Client: Which surface of the target is the binder to cover?

Consultant: A mostly helical patch on a sensor histidine kinase from Bacillota, mixing aromatic, aliphatic, polar and acidic side chains. Every structure and binding outcome here is computed, not measured.

Client: The target sequence is: MVDELRHLSKYDSERTKLELANIRLDELLESIIYNYQVQAFEKNIEIHSQIEPVIALVDEKKFSQVLINLLSNAIKYTNVGGVITVMCHSDEQHIYIKVVDNGIGIPEVDLKHIFERFYRVDKSRSKETGGIGVGLTIAKSIVEAHGGLLSVKSEVGIGSEFMIQLKII

The starting minibinder, our initial working design, is: QSRRDEVEEEFRERANQLLEQALRVFLRQAEENPADFEAAFRRFVKLVPYLTENEERLLELELERLDQ

In silico complex, binder last:
């Protein structure tokens, strides 16, 4: 919590200043997945990847934080023995990154609020889960600073899909 | 060459730390639930080559970035 609040304060003061570079998103995604393999292993979670070679104009450090927030949330909320799938592909106009889990899912009533600062889906379990809202708020702000869109599809008992959409420049 | 040496050491250290963590997780799981030892071992045996082979691939890609 404290570290997330410190991160939000710093991001608010720097949100209009991105250090953009052409980054191989496939390599970035694979490196982040690699770093989380032992945490997934501990929960008997399989991380599957369907990642095409893609280059995007992004701030690597800030965009890494987005990907880390999405993947770490997926690991936290996927049941023991579950599956996470990370996808990356592009068409002529957009780059798509998806993080899909078969975890607990997000109730429809909460979907419109999950990106709000300090929003919590399950208030009775806030300390155990570490809260969802701060990490997702940061991720959404960074994606929007890049001119992109972060969206979610979810169904309780089935799982969640978080999708990043970036324009190809 | 010194920058390439630094990157190689960083990747080696990352892989070694992850391998050590994986071993500790496996040993804890085997101790806590001996009846599941074979299943836990099979998962661990698959994880070890993943960590080593992918470290080498990721290192090669990063070294190519430095040459640009």

Is L47H likely to be harmful to binding?

Consultant: Yes, it is predicted to be harmful. Histidine makes this spot on the binder's second helix more polar, but neither version has a reliable pose, so contacts cannot explain the loss.

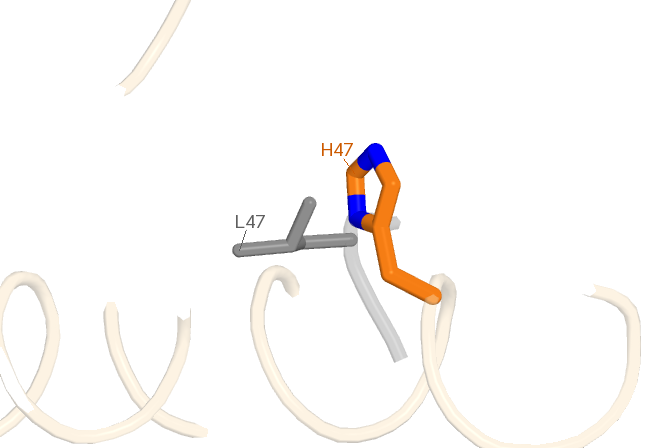
L47H is shown with the old side chain gray and the new orange; target residues, blue in other close-ups, are too distant to appear. Dashes in these pictures mark polar contacts in a single prediction; only those that persist from model to model count as bonds in the text.

Client: Could R43D cost the binder some of its grip?

Consultant: Yes, the predicted grip loosens. A positive charge on the second helix turns negative, again without a trustworthy pose to interpret.

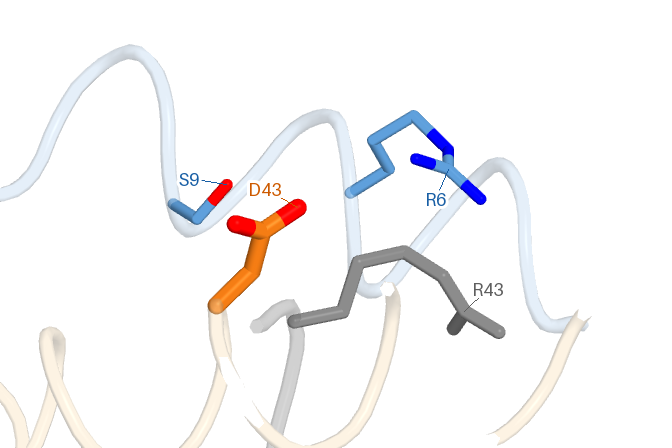
R43D is shown with target Arg6 and Ser9.

Client: True or false: R28K would boost affinity.

Consultant: False; predicted affinity stays level. Lysine preserves the charge at this first-helix position, and placement remains uncertain. The binder keeps Arg28.

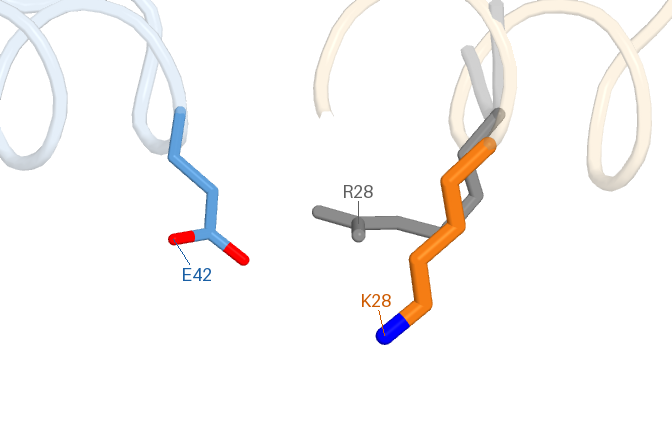
R28K is shown with target Glu42.

Client: Claim: the R43L variant and the working design bind about equally. True or false?

Consultant: False; the variant is predicted to bind worse. A hydrophobic side chain replaces a charged one, but no dependable pose shows why that hurts.

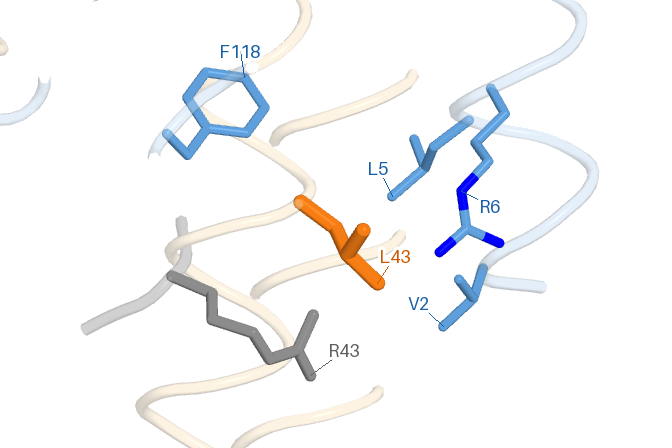
R43L is shown with target Val2, Leu5, Arg6 and Phe118.

Client: True or false: L51Y strengthens binding.

Consultant: False; predicted binding gets weaker. The second helix gains a bulky ring, though its contacts are unresolved. The starting sequence remains the working design.

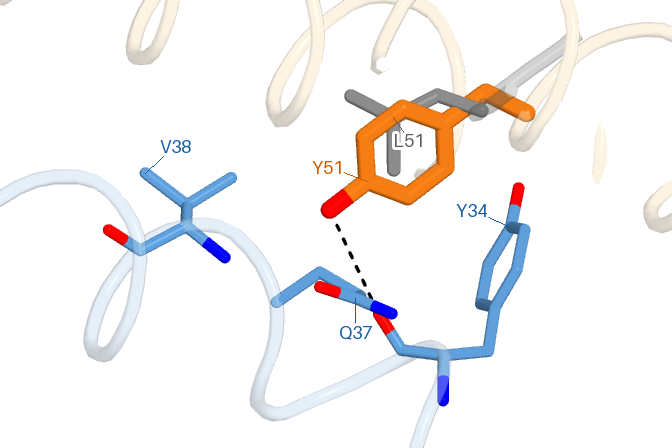
L51Y is shown with target Tyr34, Gln37 and Val38.

Client: Is E55N likely to be harmful?

Consultant: No, it is predicted to be highly beneficial, and it enters the working design. The binder now has a credible pose, with Asn55 on its second helix against target Tyr34. A neutral amide may suit that ring, on a rather acidic surface, better than negative glutamate.

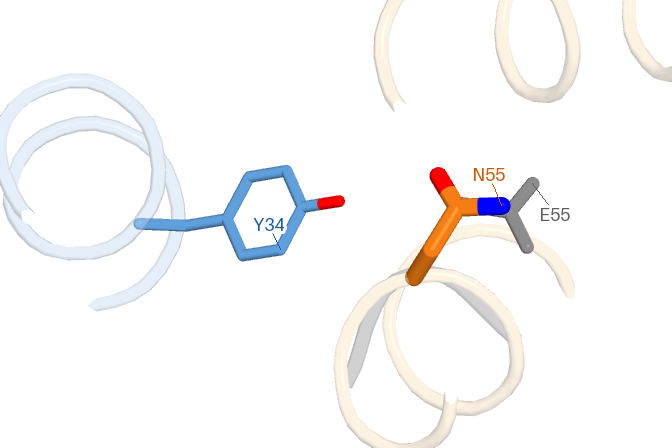
E55N is shown with target Tyr34.

Client: Could A22V cost the binder some grip?

Consultant: Yes, the modelled grip loosens sharply. Ala22, on the binder's first helix, rests against target Val38; with valine, the pose becomes unreliable. There is probably too little room for a branched side chain.

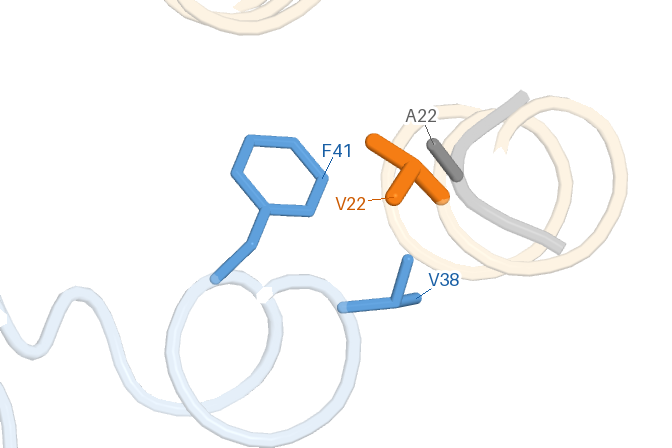
A22V is shown with target Val38 and Phe41.

Client: True or false: R14Q would boost affinity.

Consultant: False; predicted affinity goes down. Arg14, on the binder's first helix, lies against target Tyr34 and hydrogen-bonds to target Asn35. Glutamine does both, and binder Leu58 even gains contact with target Glu30, so contacts don't explain the drop. Perhaps the positive charge matters.

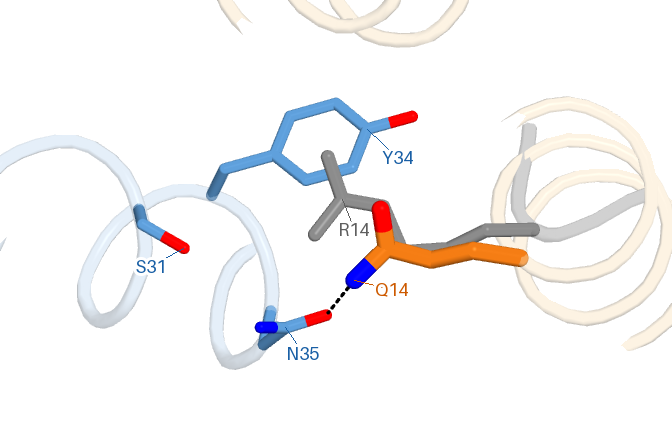
R14Q is shown with target Ser31, Tyr34 and Asn35.

Client: Claim: the R43E variant and the working design bind about equally. True or false?

Consultant: False; the variant is predicted to bind far worse. Binder Arg43 touches target Phe41 and Asn44, hydrogen-bonding to the latter. Glutamate leaves no convincing pose, possibly because its shorter, negative side chain cannot donate that bond.

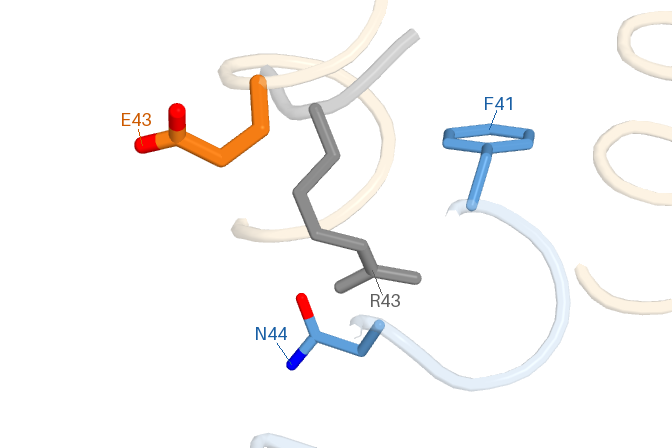
R43E is shown with target Phe41 and Asn44.

Client: True or false: V25I strengthens binding.

Consultant: True, predicted binding improves, and the change is kept. Valine and isoleucine both reach from the binder's first helix to target Phe41 and Glu42, while binder Ala22 loses contact with target Val38. The extra carbon may fill the space more snugly.

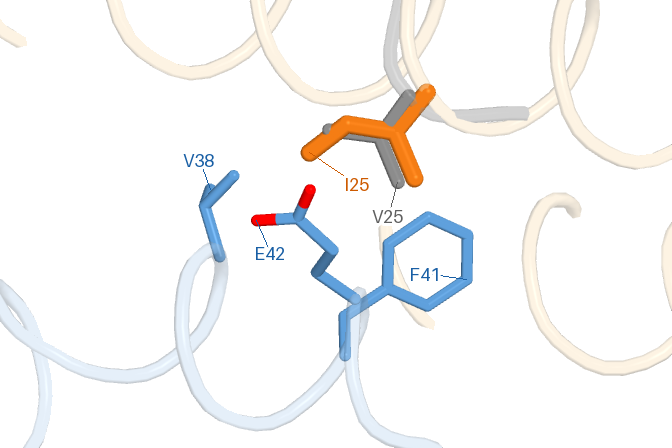
V25I is shown with target Val38, Phe41 and Glu42.

Client: Is L47H likely to be harmful in this working design?

Consultant: Yes, it is predicted to be very harmful. Binder Leu47 sits against target Phe41, and histidine leaves the placement uncertain. That ring seems to prefer a nonpolar neighbour here.

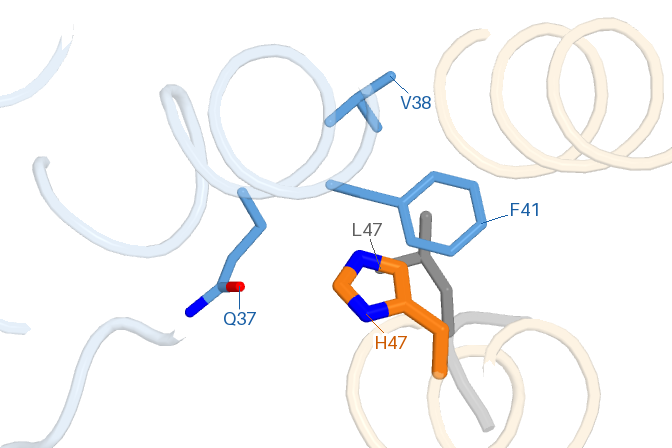
L47H is shown with target Gln37, Val38 and Phe41.

Client: Could R43F cost the binder some grip?

Consultant: Yes, the predicted grip loosens greatly. Arginine's contacts with target Phe41 and Asn44 give way to an unsettled pose. Acidic and hydrophobic replacements alike fare worse, suggesting that arginine's reach, charge and hydrogen bonding are hard to replace.

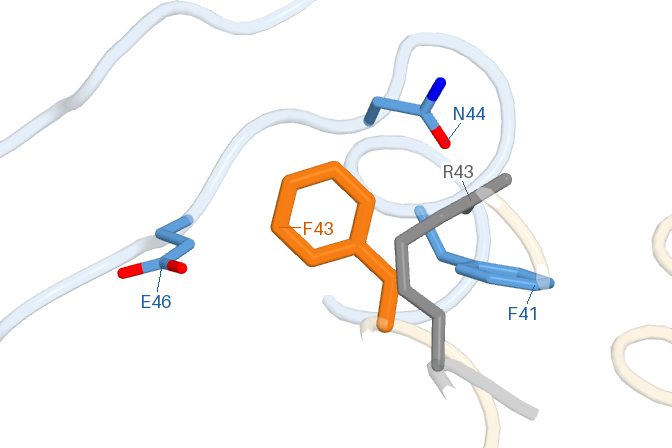
R43F is shown with target Phe41, Asn44 and Glu46.

Client: True or false: R14L would boost affinity.

Consultant: False; computed affinity falls steeply, and no reliable pose remains. Leucine's side chain cannot hydrogen-bond to target Asn35 as arginine and glutamine do, which may explain why it costs more than glutamine.

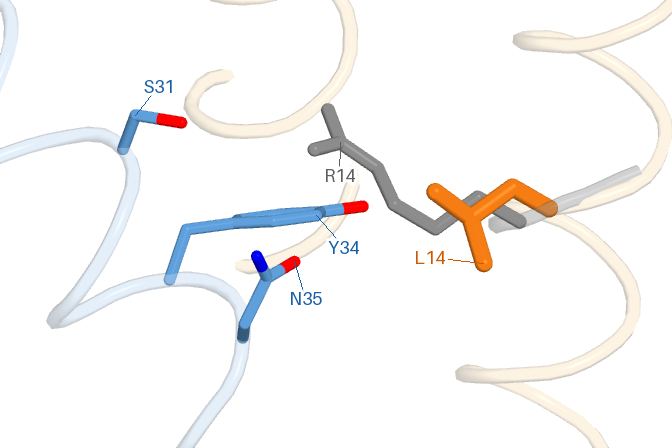
R14L is shown with target Ser31, Tyr34 and Asn35.

Client: Claim: the L18F variant and the working design bind about equally. True or false?

Consultant: False; the variant is predicted to bind better and becomes the working design. Leu18, on the binder's first helix, touches target Tyr34 and Val38. Phenylalanine keeps both and adds target Asn35, while binder Ala22 gains contact with target Phe41. The broader ring plausibly covers this surface more fully.

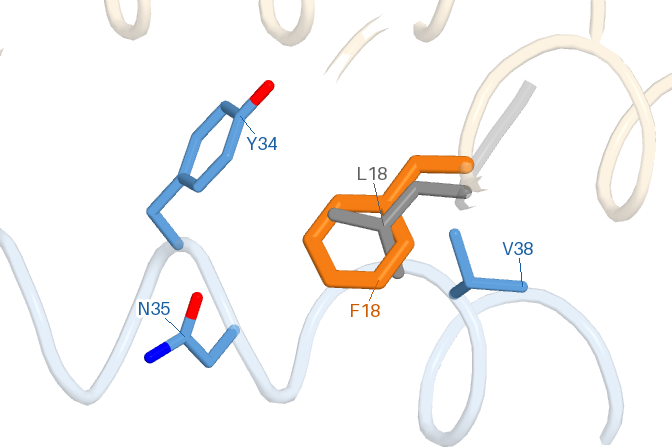
L18F is shown with target Tyr34, Asn35 and Val38.

Client: True or false: with that ring in place, L47H strengthens binding.

Consultant: False; predicted binding gets much weaker. Leucine still meets target Phe41, and histidine again leaves the pose in doubt. This trial reinforces the inference that the contact should be nonpolar.

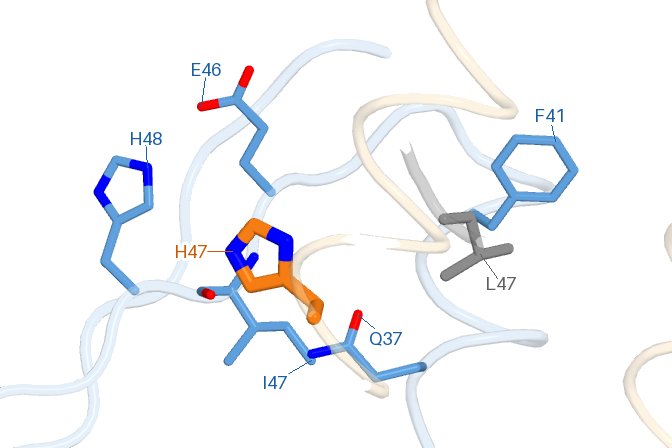
L47H is shown with target Gln37, Phe41, Glu46, Ile47 and His48.

Client: Is Q21A likely to be harmful?

Consultant: No, it is predicted to be neutral. Glutamine and alanine at this first-helix position both only graze target Val38, so trimming the side chain probably sacrifices little. The binder keeps Gln21.

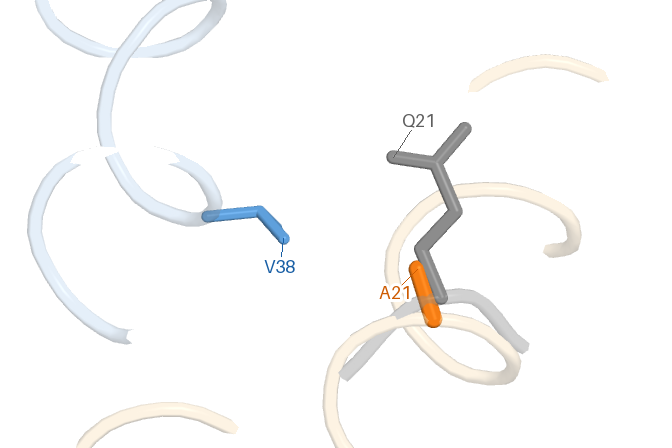
Q21A is shown with target Val38.

Client: Could N54M cost the binder some grip?

Consultant: No, the predicted grip tightens, and the change is kept. Both side chains lean from the binder's second helix onto target Tyr34, so no new partner explains the gain. Flexible, nonpolar methionine may fit the ring better than a short amide.

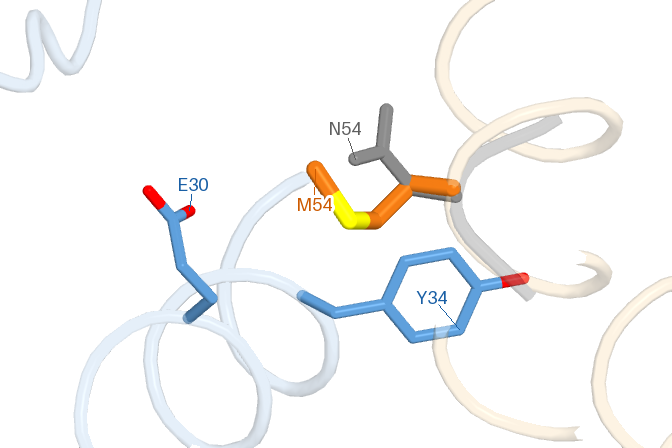
N54M is shown with target Glu30 and Tyr34.

Client: Which design comes out best overall?

Consultant: The one carrying L18F+V25I+N54M+E55N, predicted to bind far better than the start, with a confidently modelled interface. Its sequence is: QSRRDEVEEEFRERANQFLEQALRIFLRQAEENPADFEAAFRRFVKLVPYLTEMNERLLELELERLDQ

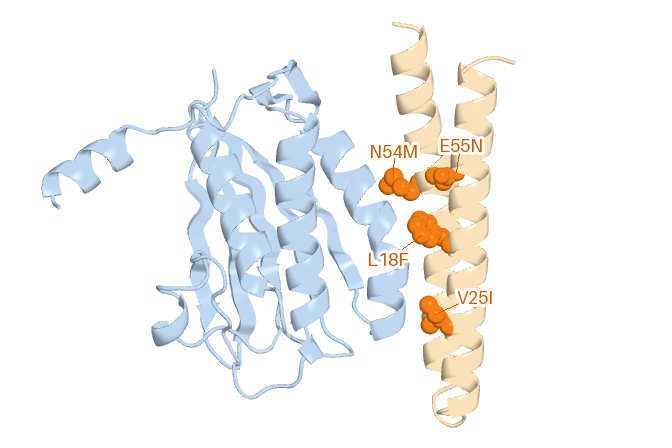
The whole final complex is shown with the target pale blue, the binder pale orange and the side chains that differ from the start as orange spheres.

Client: What does this target want from a binder?

Consultant: The predictions favor close packing around two target rings, Tyr34 and Phe41. Around Tyr34, they favor an aromatic side chain at binder position 18, methionine at 54, and neutral asparagine over glutamate at 55, the change with the largest predicted gain. Around Phe41, they favor small alanine at binder position 22, isoleucine at 25 and leucine at 47. Binder Arg14 and Arg43 each lie against one of those rings while hydrogen-bonding to a target asparagine, Asn35 and Asn44 respectively.

The final model also has binder Phe44 on target Phe41, binder Tyr50 and Leu51 on target Tyr34, and salt bridges from binder Arg28 and Arg65 to target Glu42 and Glu60, though no trial isolates their worth in this pose.

The predictions disfavor replacing binder Arg14 or Arg43, enlarging binder Ala22 to valine, or putting histidine at binder position 47. Tyrosine at binder position 51 is disfavored too, though that evidence comes only from the starting design.